# A helical minibinder against the tryptophan loop of MPT53

A tryptophan sits in a surface loop of MPT53, a soluble secreted antigen from Actinomycetes, with prolines beside it and charged residues nearby. All structures and outcomes here are computed rather than measured, so even plausible effects on binding remain predictions.

Target sequence: MLLAVLLIAGCGSRTPAEGTQLDFTAQTLDGRPFSGASLAGRPAVLWFWAPWCPTCQKEAPLVAQVAAANPAVTFVGVGARDQPDALQEFAAKYGVEGFTELADTDAAVWARFGVTRQPAYAFISPGGEVEVVKGSLSEAELSARVQALKNS

Starting binder, 89 residues: NELIILKIIYKSIYKIFSDIIDYIFDKPADKIEKKIRKYLKKLGLEEEAEDVLDTVNYYMFQPKRGVVHKVKRPLDRIYYYFYRLIKRR

A model of the two together, with the target as the first chain:
């Protein structure tokens, strides 16, 4: 039974086009340029959110908590589906200014990772392998994935 | 130093009002979301429910945001007044 469950879990998508997926530019919430290439070489987590999303609002403190507990992992928030002022207000209100936040108002970064609906996560290994997880994660699930990423 | 204390006071007052606004708006919004999910599930439209809820959540957020801005504007004017006062020192 346990072996069968492991085999099913092994059907997760792996994306071999690491350089292509990280070959993007964006703007931070405060208007500074950001290069996706800067994520290479270290474990990274992208968190995709919208300011009007109730699940994102509830999840934000948990993401901030896991990010603070794992300074070796680069966390980047990718806000979209609203205007820049709404994105800035969300980040301030829900306490996610402690790591880089991107203003993805045209959803270009979302599209690059195949994300169409919030919340979602992209787990990026130091070697550039990307796993996209669509939907909400509990603190325990997020922490477990972050630990697995650090060991990869 | 005095600017740090002023900013802490501002953020604390803003948080209190923001939490009150959240309480007023979020409970009815949660009820509406649950009702929409329930009815769409009965119709076999669970996949479509998420697109509907994104639209609903976006539009229900706008009045809440408007109320927050109405509280934020006078709070910002008070903060700026004291910021100028401290800056002269």

The binder's second helix lays D54, N57, Y58 and F61 against that tryptophan, target W52. Binder D54 also pairs with target R81 and R117, binder R65 with target D85, and binder D22, on the first helix, with target K93. Each variant makes swaps in the parent, the best binder so far.

## The rim and the scaffold

S18D/E50P gives a large predicted loss. In the parent, S18 hydrogen bonds to target K93 and E50 rests against target R117. The variant cannot be placed reliably on the target. Proline may disrupt the second helix, though its effect cannot be separated from that of S18D.

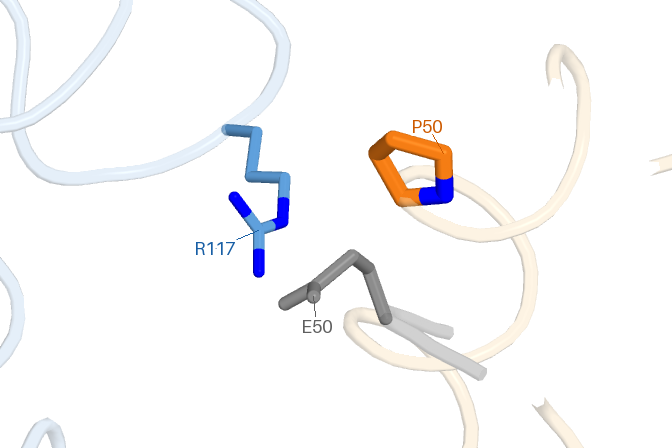
E50P near target R117, with the old side chain in gray, the new one in orange and the target in blue. Throughout, dashed lines are the polar contacts of just the one model drawn; the discussion ignores those that don't recur across predictions.

Y58H/R65K is also predicted to impair binding severely. Binder Y58 lies against target W52, while R65 pairs with target D85 and touches A86. No dependable pose emerges, but a smaller ring and the loss of arginine's broad charged group could weaken both patches.

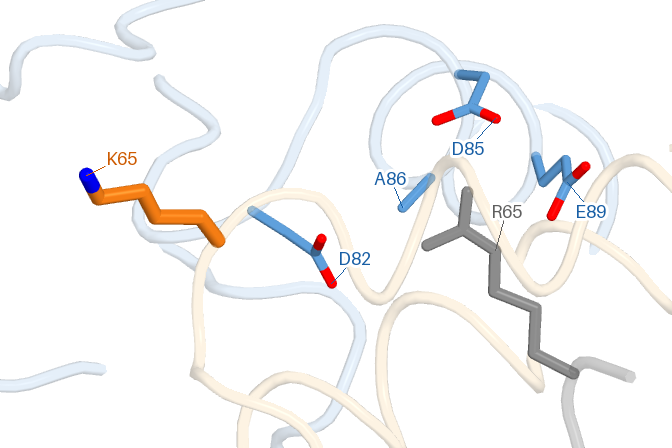
R65K overlaid on the parent's pose, with target D82, D85, A86 and E89.

P28I/M60L brings a predicted gain and becomes the parent. Neither position holds a lasting target contact before or after, and binder H69 stops packing against target E89, so the contacts do not explain the result. Removing a proline may steady the first helix.

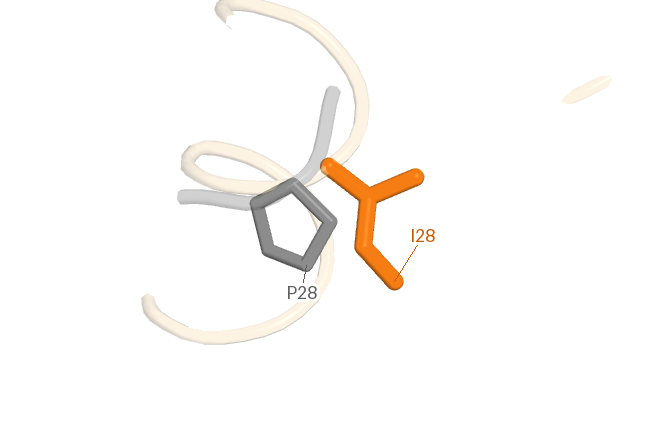
P28I, with no target residue close enough to draw.

## The tryptophan and its neighboring prolines

D54H/N57Y produces a large predicted loss, with no trustworthy pose. The parent's D54 touches target W52, forms salt bridges with R81 and R117, and hydrogen bonds to Q118. Binder N57 meets target W52 and P54. Histidine removes the negative charge between the arginines, a plausible cause.

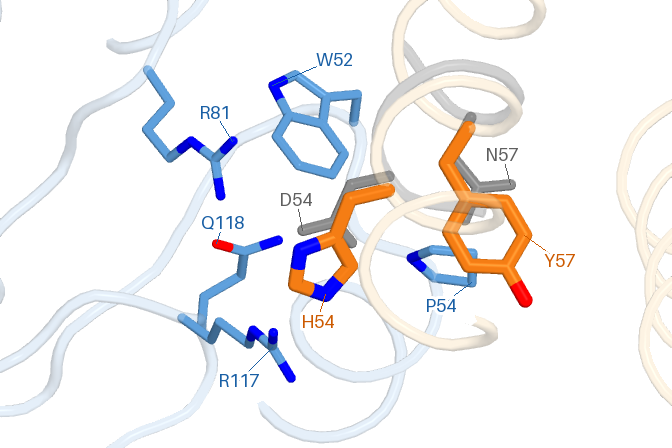
D54H/N57Y with target W52, P54, R81, R117 and Q118.

E50Q/N57Y is predicted to improve binding, and both swaps carry forward. Binder Q50 still leans on target R117, without the earlier backbone hydrogen bond, and Y57 rests on target P54, a favorable pairing of aromatic ring and proline. The pose shifts: binder F61 moves from target P51 to P54 and gains a backbone hydrogen bond with target Q57, while a salt bridge from binder D26 to target K58 replaces that from binder D22 to target K93. Since N57Y is accommodated here, D54H probably drives the preceding loss.

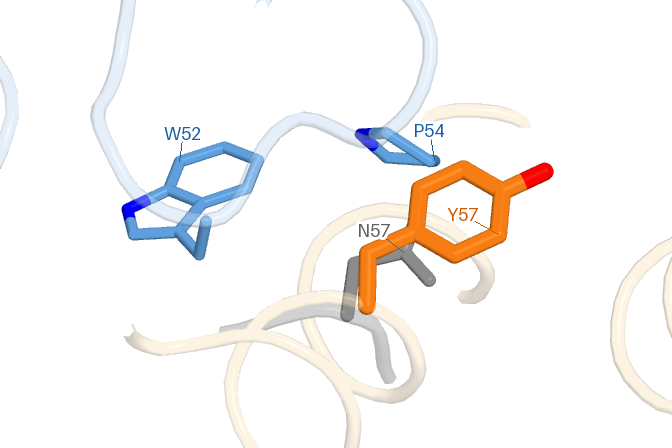
N57Y beside target W52 and P54.

For Y57L/F61Y, the prediction is a large loss. Binder L57 reaches target W52 as well as P54, but Y61 keeps only W52, giving up target P54 and the backbone bond with Q57 as the pose moves. The added hydroxyl may suit this nonpolar patch poorly, although the ring at binder position 57 disappears too.

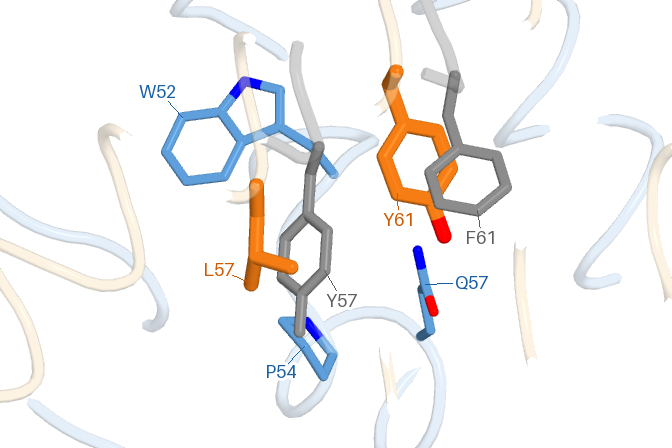
Y57L/F61Y with target W52, P54 and Q57, the parent overlaid on the new pose.

## The charged flanks and the aromatic center

D54T/K64L is predicted to impair binding sharply. In the current parent, D54 touches target W52 and pairs with R81, while K64 lies along target D85, A86 and E89, forming a salt bridge with D85. Neither replacement carries a charge, which may be why the variant finds no convincing placement.

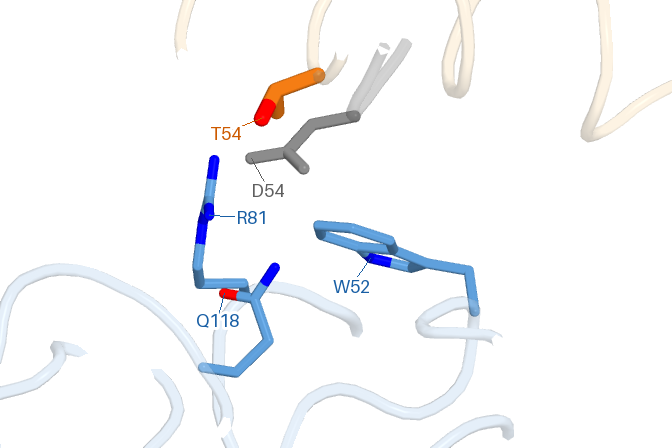
D54T overlaid on the parent's pose, with target W52, R81 and Q118.

A large predicted loss also follows D54M/F61Y. Methionine maintains contact with target W52 but cannot pair with R81. Binder Y61 settles against target P51 and W52, leaving P54 and Q57. Nonpolar contact seems a poor substitute for the aspartate's charge, though either swap could be costly.

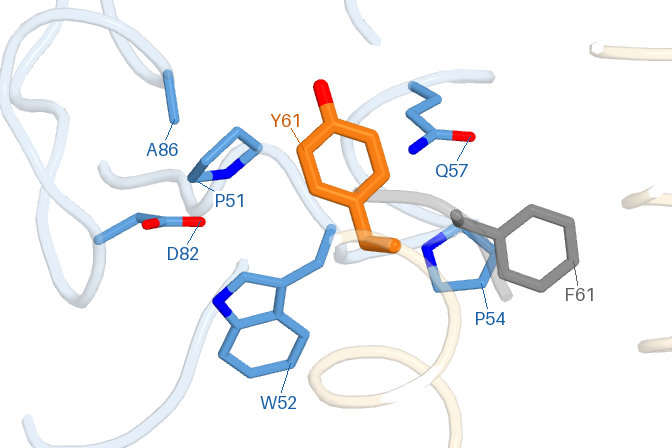
F61Y among target P51, W52, P54, Q57, D82 and A86.

Q50Y/R65Y comes out as a large predicted loss. The parent's Q50 touches target R117 and its R65 pairs with target D85, but where the tyrosines would sit is uncertain. Bulky neutral rings may fit these charged edges badly, and tyrosine cannot preserve the salt bridge.

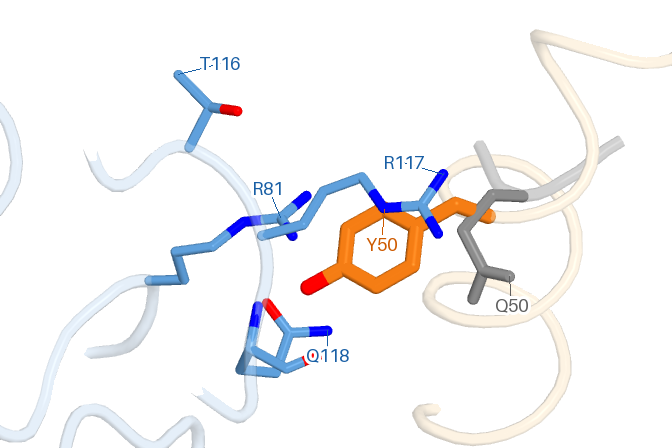
Q50Y overlaid on the parent's pose, with target R81, T116, R117 and Q118.

Y57W/Y58N is predicted to impair binding greatly. The parent's tyrosines cover target P54 and W52, whereas the variant docks differently, with W57 against target T116 and R117 and N58 just grazing T116. Enlarging one ring while removing its neighbor apparently spoils the fit to the tryptophan loop.

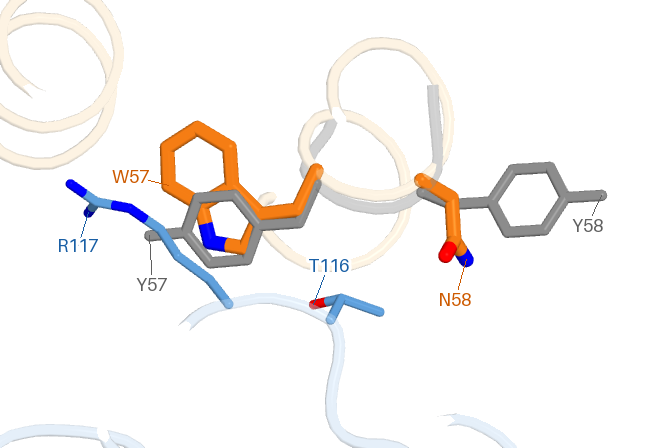
Y57W/Y58N with target T116 and R117, the parent overlaid on the new pose.

With D54S/Y58R, the predicted loss is again large. Both new side chains touch target W52, and serine hydrogen bonds to target Q118, but the salt bridge to R81 is gone. Binder R58 bonds to the backbone of target R81 while bringing a like charge close to it. Attraction has probably given way to repulsion.

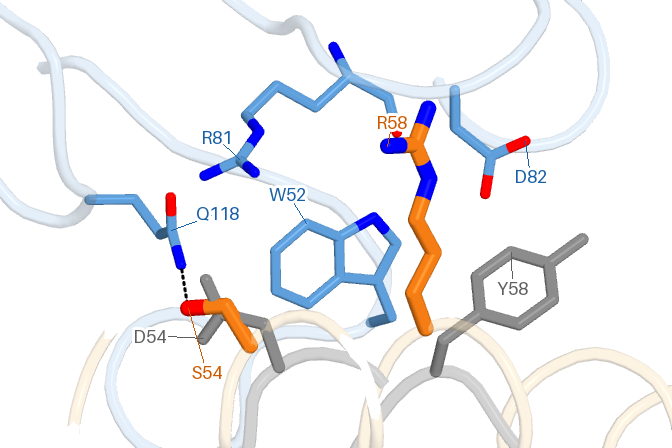
D54S/Y58R with target W52, R81, D82 and Q118.

## The far end of the second helix

Y57D/P63I leaves predicted binding about level, and the parent stays. Binder P63 nestles against target P51, E89 and F90, whereas I63 makes no persistent contact. Binder D57 touches target W52 and P54. In the shifted pose, binder F61 returns to target P51 and binder D22 to target K93, perhaps offsetting what is lost.

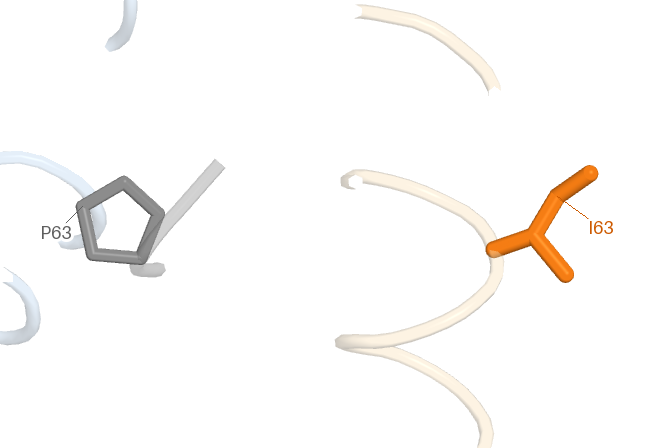
P63I with the parent overlaid on the new pose and no target residue close enough to draw.

P63I/K64Q likewise makes little predicted difference and is not kept. Both positions disengage, ending the proline's packing and the lysine's salt bridge with target D85. Binder D22 again pairs with target K93, and binder R65 regains target A86. The contacts of P63 and K64 therefore look replaceable.

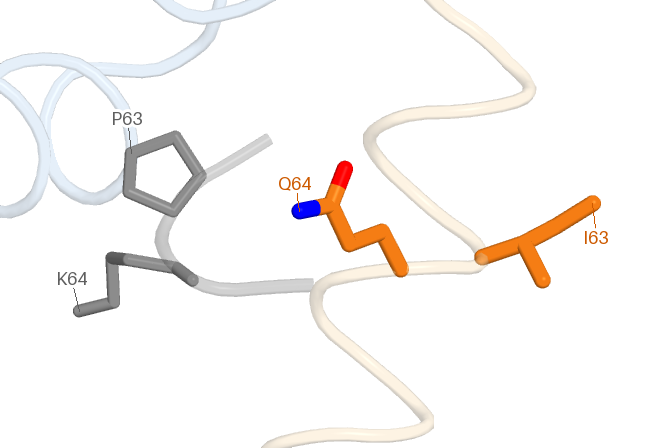
P63I/K64Q with the parent overlaid on the new pose and no target residue within drawing range.

F61H/R65Q gives a predicted loss, though a milder one than the earlier setbacks. Binder H61 retains target W52 but not P54 or Q57, and Q65 only brushes target E89 instead of pairing with D85. A more polar ring and a missing positive charge could each contribute.

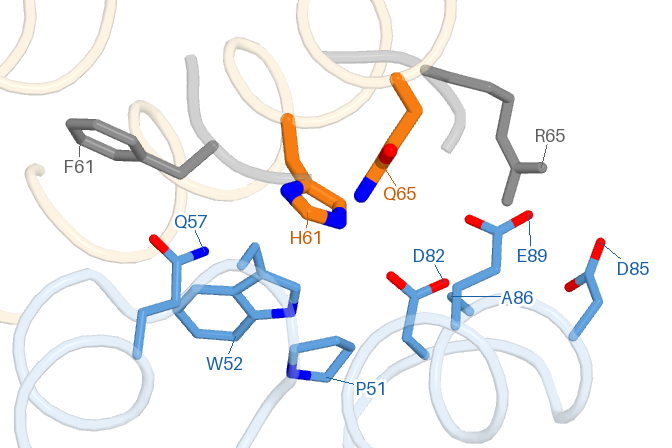
F61H/R65Q with target P51, W52, Q57, D85 and E89.

## The arginine pair and the proline edge

D54N/K64R is predicted to impair binding heavily, despite its conservative chemistry. The parent's salt bridges at these positions go to target R81 and D85, and the variant has no reliable pose to compare. Arginine keeps lysine's charge, while asparagine keeps only aspartate's shape, so the missing negative charge is the likelier cause.

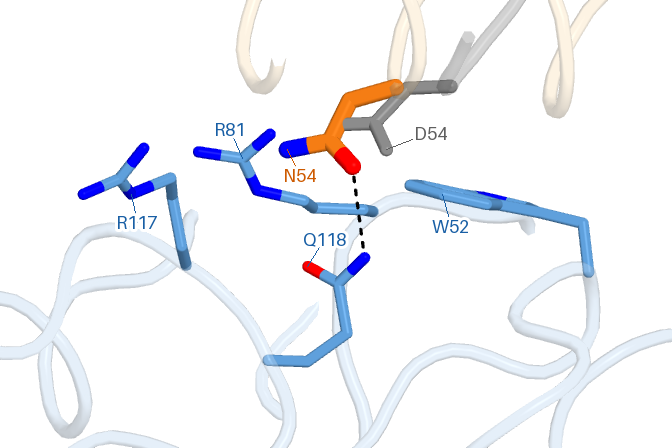
D54N with target W52, R81, R117 and Q118.

Y57K/Y58M incurs a large predicted loss. Binder K57 lies against target W52 and P54, and M58 still reaches W52, but the pose shifts. Flexible chains may cover this surface less well than flat rings. Because aspartate is tolerated at binder position 57, suspicion falls more on Y58M.

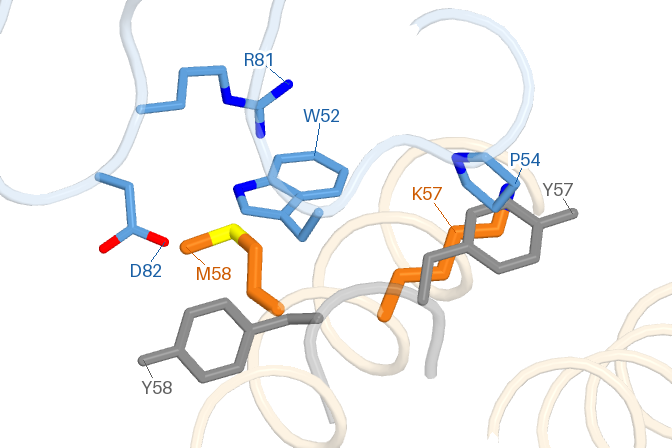
Y57K/Y58M with target W52, P54, R81 and D82.

Q50M/D54I is another large predicted loss, and its placement is unresolved. The parent's Q50 meets target R117, and its D54 meets target W52 and R81. Hydrophobic replacements offer those arginines little, and isoleucine cannot form the salt bridge.

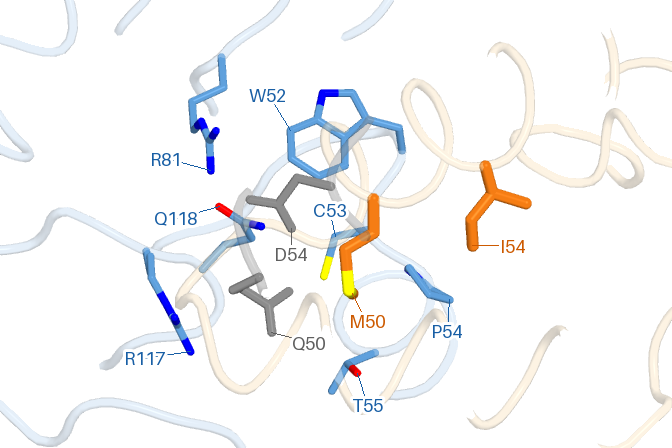
Q50M/D54I overlaid on the parent's pose, with target residues including W52, R81, R117 and Q118.

A29R/P63I is predicted to improve binding and is kept. Where A29 has no stable contact, R29 reaches from the first helix to target P54. Binder I63 gives up the proline's contacts, and the pose shifts to put binder F61 on target P51 and binder D22 with target K93, at the expense of the bridge from binder D26 to target K58. The other P63I variants come out level, which suggests that R29 helps, although no variant tests it alone.

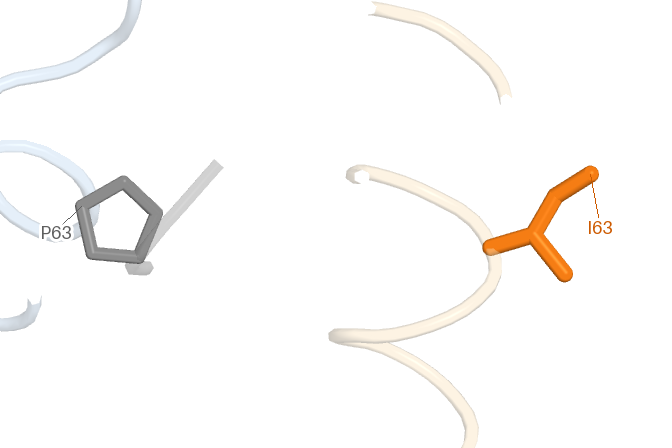
P63I, the parent overlaid on the new pose, with no target residue near enough to show.

## The whole interface

The best design carries P28I/A29R/E50Q/N57Y/M60L/P63I. It shows a large predicted gain over the start, and its interface is modelled with confidence.

Final sequence: NELIILKIIYKSIYKIFSDIIDYIFDKIRDKIEKKIRKYLKKLGLEEEAQDVLDTVYYYLFQIKRGVVHKVKRPLDRIYYYFYRLIKRR

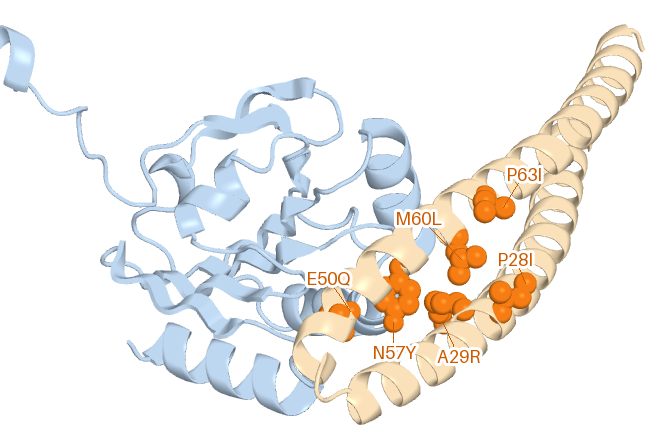
The final complex, with the target in pale blue, the binder in pale orange and side chains that differ from the start as orange spheres.

The predictions favor a helix that surrounds target W52 with aromatic rings and sets a negative charge beside it. Binder D54 touches W52, pairs with target R81 and hydrogen bonds to Q118. Binder Y58 lies against W52, and F61 covers target P51 and W52. Every variant that replaces D54 or Y58 suffers a large predicted loss, and those replacing F61 also fall behind. Because swaps come in pairs, these preferences are inferred from recurring patterns.

Around that center, the predictions favor complementary charges: binder R65 against target D85 and E89, binder D51 against target R117, and binder D22 against target K93. Of these, only R65 is swapped, always in variants with a predicted loss. Binder Y57 and R29 cover target P54, while binder positions 57, 63 and 64 appear to allow some variety. The changes to avoid are a neutral residue at binder position 54, a smaller or nonaromatic one at 58, a more polar ring at 61, the removal of arginine at 65, and probably a proline at 50.